The binder covers a mixed surface: exposed aromatic rings and a basic side chain on loops, a helix edge carrying acidic groups, and a further loop rich in acid. The target is a thioredoxin disulfide isomerase from Bacteroidota, and its sequence reads: MTKRNLFLLGVLILAQLVYAGNWDDTKAQAKQENKLILLKFAGSDWCGPCIQLQKVIFDDPVFEQFAHDKLVLFKADFPRLKKNQLPKEQQAINDQLAETYNPEGEFPCMVLIDAQGNTLRKWHGYDKKHTVQDYMVDVNAFINK
The binder is a 63-residue helical miniprotein, and the starting design reads: MTRAERLMRELIRYFKEHRGEVSPEEKYQRYIRFLRRQGRVSEEDARYMFRRFREFLRYYDED

In silico complex, binder last:
């Protein structure tokens, strides 16, 4: 790694300390692109239903394209294993989001949010009978408002 | 003592008695889901319990 790369890394670290974090960027992107935010609370290394929601819904190509076109996605992950721990700043952001949008601490939990941070809809847990199409219908009900 | 404090005490006792079965996060989800099905947890209670659970986790793995 060159000395220039070390300087660039140091600048990024300082910007993160001054900047409000990834959530402010997410809301700004949603505003700029006129999109809603889909916030997902997950436990990637301990939550079986969270893993199934990711595999069955979020990784489905139809949903993936829909989300790319219509949404700004944000994953608030809460891993358990030390090797998977997020940086302290990201942990703090995810904790703050949970206090606001997932106060009951349900995993998984999905929240549809406008660019101003207002909750439009929540999905509690993962209902295996709820299909990609069902989620798209749910979300589309708020896009044309 | 509030209802949420009593429920959280019961949960912590459960963790101590059943260490090594599943992760504490999974135990918490099972416990809170059980309470919700019985109508025993308000949003305020759940918010308090989730905060206390996260505090508990900081010390659980340090032992």

On the target, W46, F78 and R80 lie in loops, D95 and E99 on a helix, and P103 to F107 in the acidic loop. In the starting design, binder helix 2 sets E25 against W46 and R80, Q29 against W46 and F107, and R36 beside E104 and E106. Helix 3 brings R47 to P103, F50 to E104, G105 and F107, and R54 to D95 and E99. Every structure and every outcome described here is a computer prediction, not a laboratory measurement.

Problem: R47, on binder helix 3, rests against target P103. What does R47->Q do?

Solution: This substitution is predicted to destabilize the complex strongly, so R47 stays. The model no longer places residue 47 reliably, so Q47's contacts are unknown. Glutamine is neutral, and the likely cost is a positive charge lost near an acidic surface.

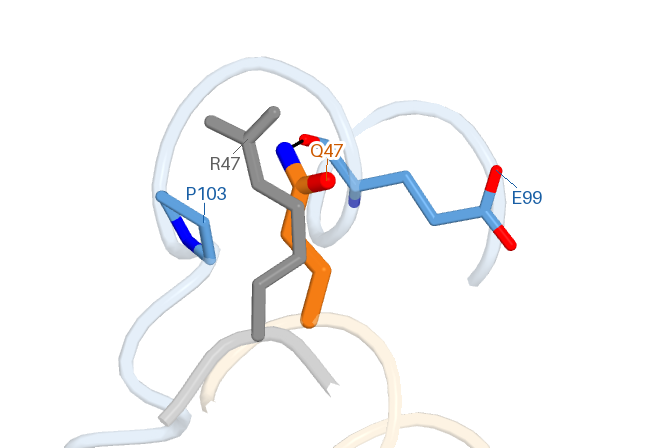
Close-up of R47->Q near target E99 and P103, with the old side chain in gray, the new one in orange and the target in blue. The close-ups each come from a single predicted structure, whose polar contacts are dashed; some don't hold up in repeat predictions, and the text doesn't count them.

Problem: Two neighbors at the start of helix 2 change together, E25->Y + E26->I. Is the pair an improvement?

Solution: The double variant is expected to be a weaker binder, and it is set aside. E25 has a salt bridge with target R80 and lies against W46, while E26 only grazes W46. Neither replacement gets a trustworthy placement. Losing the acid that pairs with R80 probably hurts, but the round cannot separate the two substitutions.

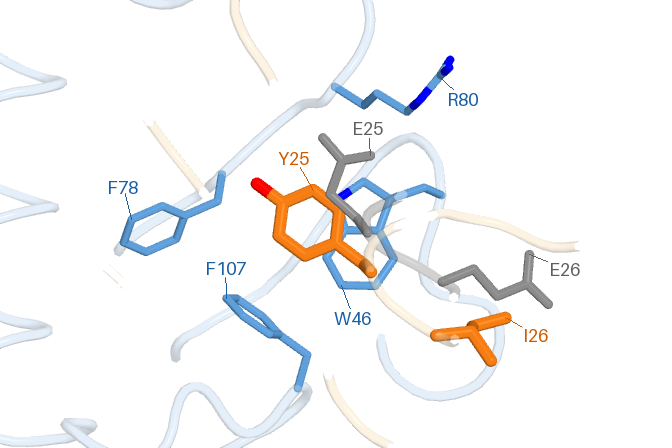
Close-up of E25->Y + E26->I, with target W46, F78, R80 and F107.

Problem: The next pair is E26->F on helix 2 + L57->M on helix 3. How does it compare with the starting design?

Solution: It is predicted to bind much better, and both substitutions are carried forward. The new side chains hardly explain this: F26 has no lasting contact with the target, and M57 grazes R80 just as L57 did. Elsewhere, R47 gains a hydrogen bond to the backbone of E99 and E43 reaches P103, while R36 loses its salt bridge with E106 and Q29 its hydrogen bond to the backbone of G105. Which substitution matters more is unknown.

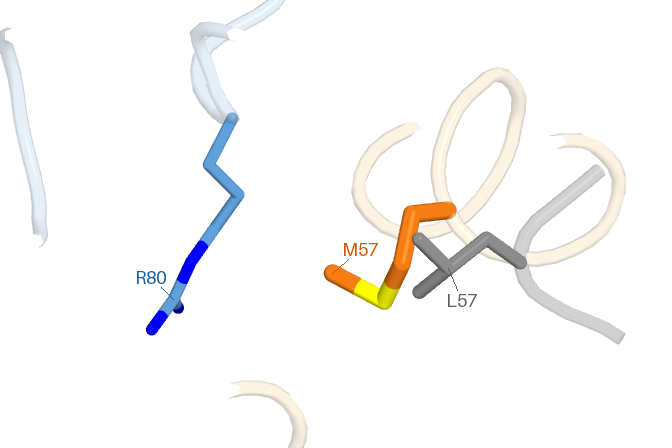
Close-up of L57->M, with target R80.

Problem: F34, on helix 2, has no lasting contact with the target. What follows from F34->I?

Solution: The substitution is predicted to improve binding, and I34 joins the best design so far. I34 does not touch the target either, so any effect must be indirect. Near the end of the binder chain, D61 now lies against L81 and hydrogen-bonds to the backbone of K82. That fits the predicted gain but does not show how residue 34 causes it.

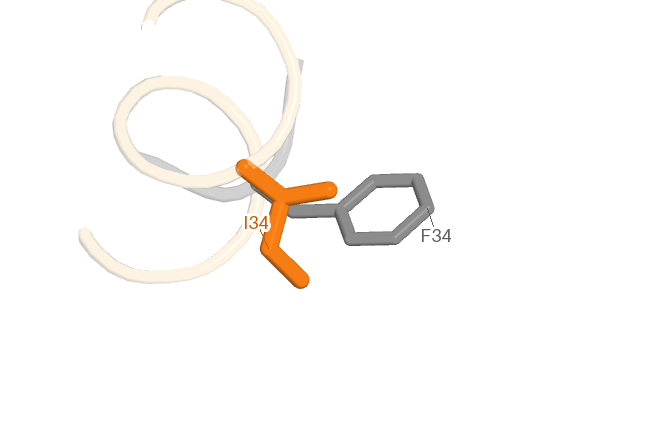
Close-up of F34->I, with no target residue close enough to be drawn.

Problem: F50, on helix 3, now lies against A98, P103, G105 and F107. Would a larger aromatic do more, as in F50->W?

Solution: It is expected to be a much weaker binder, and F50 stays. Yet W50 keeps those four contacts, adds F78 and E99, and hydrogen-bonds to the backbone of D95. Meanwhile Q29 leaves F107, E43 leaves P103 and A46 leaves E104. The bulkier ring may cost more around it than it earns, though the contacts alone do not settle this.

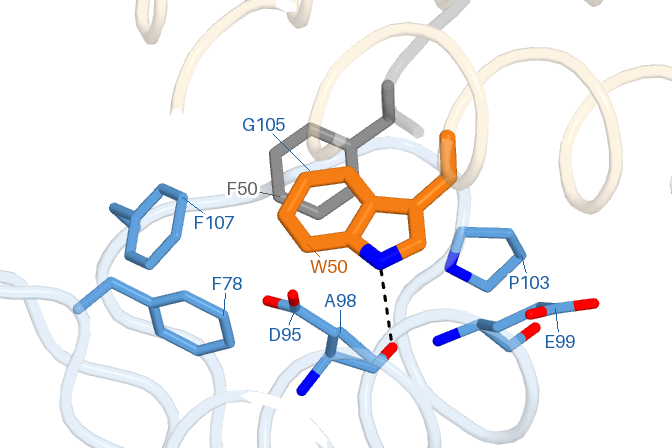
Close-up of F50->W, with target F78, D95, A98, E99, P103, G105 and F107.

Problem: Does trimming a helix 2 residue change the picture, in I32->V + F50->W?

Solution: The pair is predicted to bind worse than the best design so far, which is unchanged. V32 settles against E104, where I32 only grazes it, and W50 makes the same broad set of contacts as in the previous round. Q29, E43 and A46 again lose theirs, so the extra tryptophan contacts again seem not to compensate.

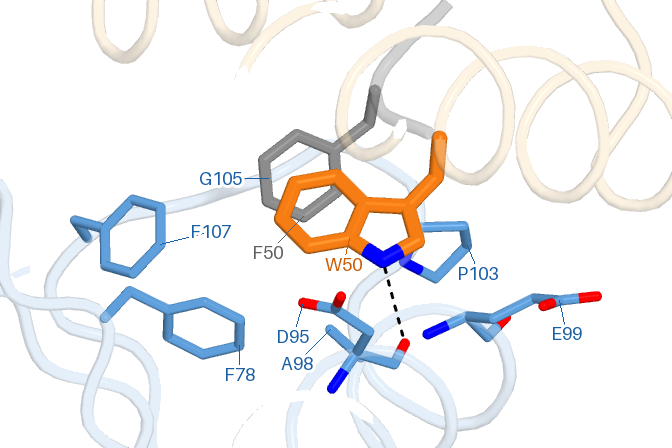
Close-up of F50->W in the double variant, with target F78, D95, A98, E99, P103, G105 and F107.

Problem: R47 has gained contacts since the start, so R47->Q is asked again in the improved design. Is it tolerated now?

Solution: No, it is again predicted to impair binding severely, and R47 is kept. R47 now lies against E99 and P103, hydrogen-bonds to the backbone of E99, and shares a backbone-to-backbone hydrogen bond with P103. With glutamine, the model gives no dependable position. Loss of the positive charge beside E99 remains a reasonable explanation.

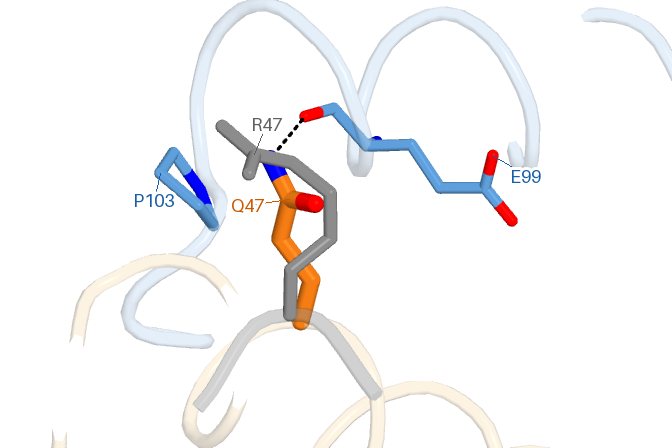
Close-up of R47->Q in the improved design, with target E99 and P103.

Problem: S23 sits in the loop before helix 2. What does a greasy residue there do alongside the larger ring, in S23->I + F50->W?

Solution: The pair is predicted to destabilize the complex badly and is dropped. I23 finds W46, where S23 only brushed R80, but the whole binder shifts on the target. W50 touches F78 and E99 but not P103, and Q29 loses both its contact with F107 and its hydrogen bond to that residue's backbone. One new hydrophobic contact probably does not repay those losses.

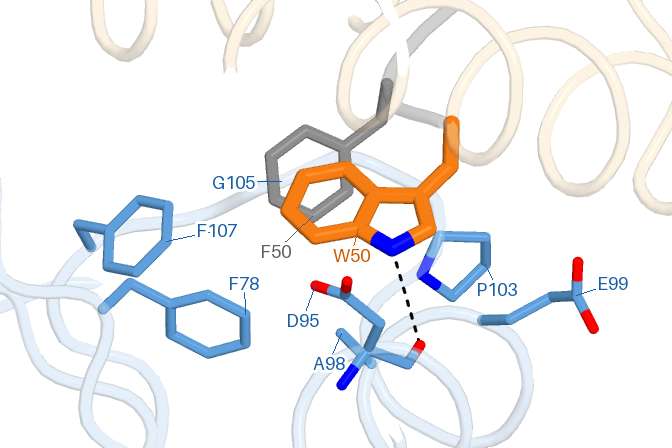
Close-up of F50->W in the double variant, with target F78, D95, A98, E99, P103, G105 and F107.

Problem: R58, on helix 3, has a salt bridge with D95 and a hydrogen bond to Q91. What happens with S42->T + R58->D?

Solution: This variant is expected to be a far weaker binder, so neither substitution is kept. S42, in a loop, has no lasting target contact to lose. At 58, an acid replaces a base facing D95, so attraction likely becomes repulsion. The new side chains have no reliable placement, and the pair leaves their shares unseparated.

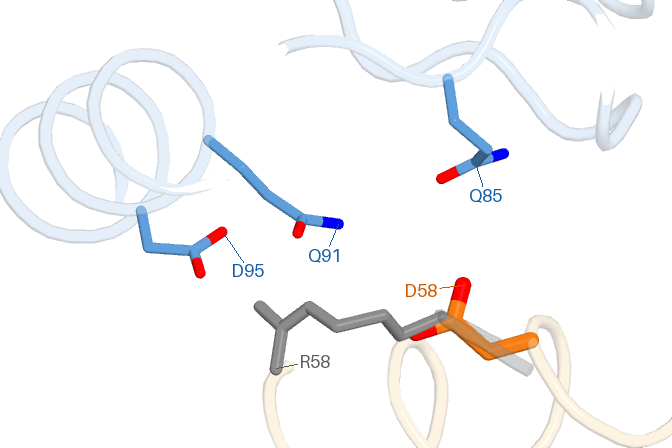
Close-up of R58->D, with target Q85, Q91 and D95.

Problem: Q29, on helix 2, touches F107 and hydrogen-bonds to its backbone. How does Q29->A + F50->W fare?

Solution: The pair is predicted to bind much worse, and the best design so far stands. Alanine has no polar group with which to replace glutamine's hydrogen bond, a likely part of the loss. The model cannot place either new residue with confidence, so their contacts stay open.

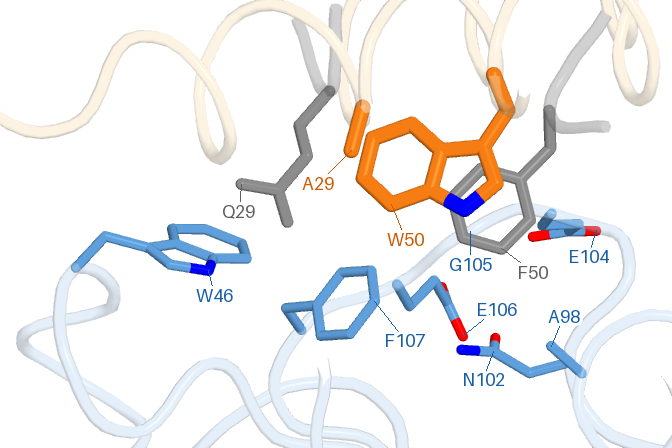
Close-up of Q29->A + F50->W, with target W46, A98, N102, E104, G105, E106 and F107.

Problem: Can an aromatic side chain stand in for the arginine at 58, as in R58->Y?

Solution: It is predicted to impair binding greatly, and R58 remains. Y58 lies against Q85, K88 and Q91, and its own backbone hydrogen-bonds to Q85, but the salt bridge with D95 is gone. Tyrosine is uncharged, so it cannot restore that pairing, which probably outweighs the new contacts.

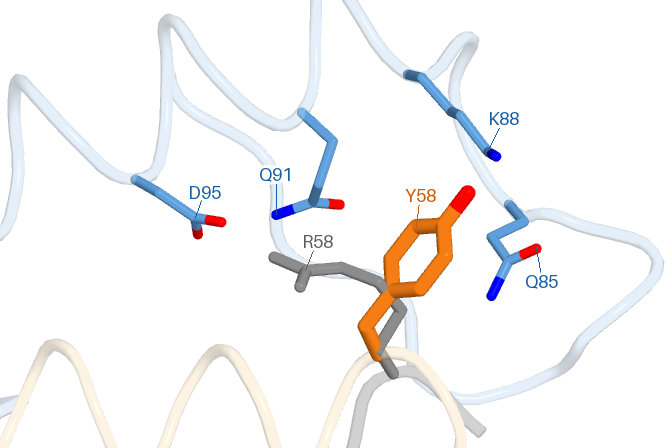
Close-up of R58->Y, with target Q85, K88, Q91 and D95.

Problem: E25 pairs with R80 from helix 2, and R54 pairs with D95 and E99 from helix 3. What does E25->L + R54->H do?

Solution: The double variant is expected to be a much weaker binder and is rejected. Leucine has no charge for R80, and histidine is a shorter, weaker base than arginine, so both ends may lose charge pairing. Neither residue is placed confidently, and the blame cannot be divided.

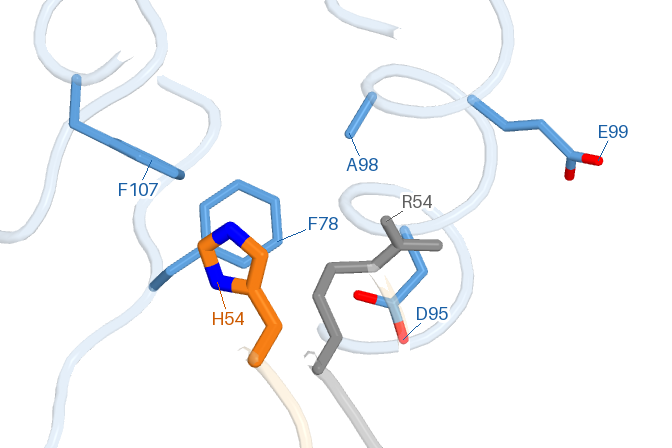
Close-up of R54->H, with target F78, D95, A98, E99 and F107.

Problem: I32 on helix 2 only grazes E104. What does I32->V do alone?

Solution: It is predicted to leave binding essentially unchanged, so the best design so far keeps I32. V32 grazes E104 in the same way. The two side chains are both hydrophobic and close in size, which fits the flat result.

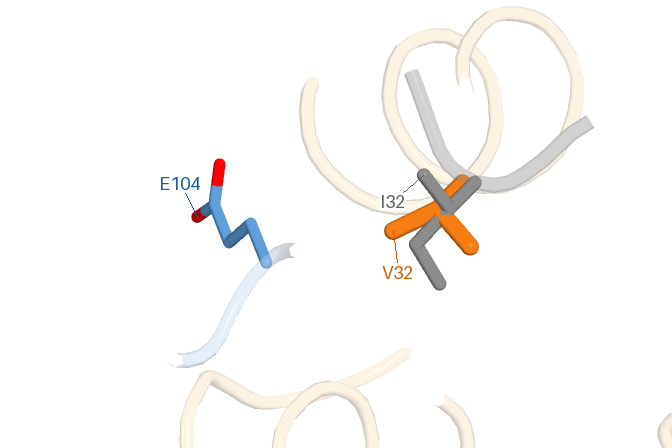
Close-up of I32->V, with target E104.

Problem: Two helix 3 positions seen before now change together, R47->Q + F50->W. Do they help each other?

Solution: They are predicted to destabilize the complex strongly, and neither is adopted. Q47 is placed this time, still against E99 and P103 and hydrogen-bonded to the backbone of E99, but without the backbone-to-backbone bond to P103. W50 gains F78 and E99 and loses P103, while R54 loses its salt bridge with E99. Weaker charge pairing with E99 may contribute.

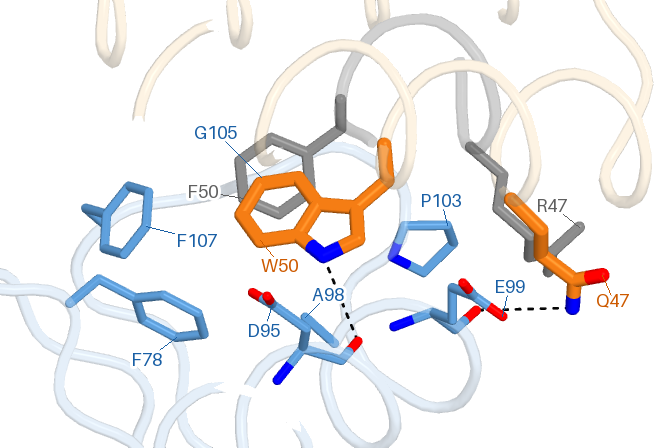
Close-up of R47->Q + F50->W, with target F78, D95, A98, E99, P103, G105 and F107.

Problem: What is the effect of Q29->A + I32->V, both on helix 2?

Solution: The pair is predicted to bind much worse, and it goes no further. Since I32->V alone is predicted to change almost nothing, suspicion falls on the lost glutamine and its hydrogen bond at F107. The model offers no dependable placement for either new side chain.

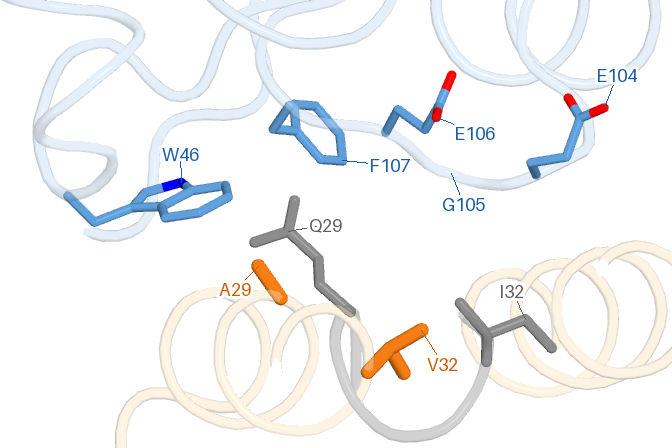
Close-up of Q29->A + I32->V, with target W46, E104, G105, E106 and F107.

Problem: And Q29->A by itself?

Solution: Alone, it is still expected to make a far weaker binder, so Q29 stays. The side chain that touches F107 and hydrogen-bonds to its backbone is cut back to a small nonpolar stub. Losing that polar group is the simplest explanation, although the variant's own pose is uncertain.

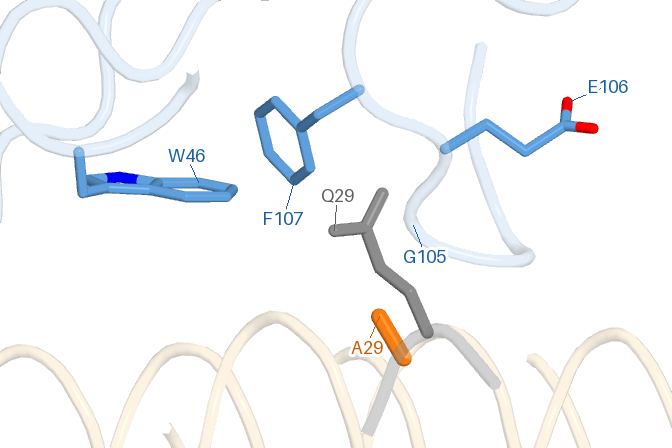
Close-up of Q29->A, with the variant laid onto the earlier design's pose and target W46, G105, E106 and F107 drawn.

The overall best is therefore the starting design with E26->F, L57->M and F34->I, predicted to bind far better than the start: MTRAERLMRELIRYFKEHRGEVSPEFKYQRYIRILRRQGRVSEEDARYMFRRFREFMRYYDED

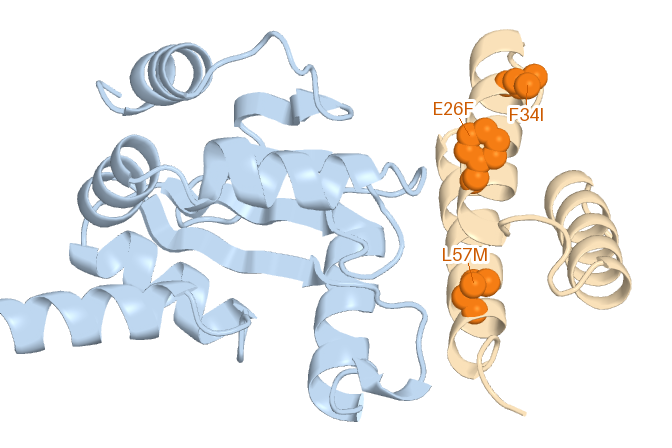
The whole final complex, with the target in pale blue, the binder in pale orange and the side chains that differ from the start as orange spheres.

The predictions favor a binder that answers this target's charges and fits closely around its acidic loop. On helix 3, arginine suits positions 47 and 58, near E99 and D95: R47->Q and R58->Y are each predicted to impair binding on their own. R54 also faces D95 and E99, but it was tested only together with E25. Phenylalanine suits position 50, against A98, P103, G105 and F107; tryptophan makes more contacts there in most rounds, yet every variant that includes it is predicted to do worse. On helix 2, position 29 wants a side chain that can hydrogen-bond to the backbone of F107, as glutamine does and alanine cannot. An acid at 25 suits R80, though E25 was never changed alone. Position 32 accepts isoleucine or valine, and isoleucine at 34 is predicted to help without touching the target. The predicted gain from F26 and M57 belongs to the pair. What to avoid is removing or reversing charge opposite D95 and E99, trimming Q29, and assuming that a bigger side chain with more contacts will be predicted to improve binding.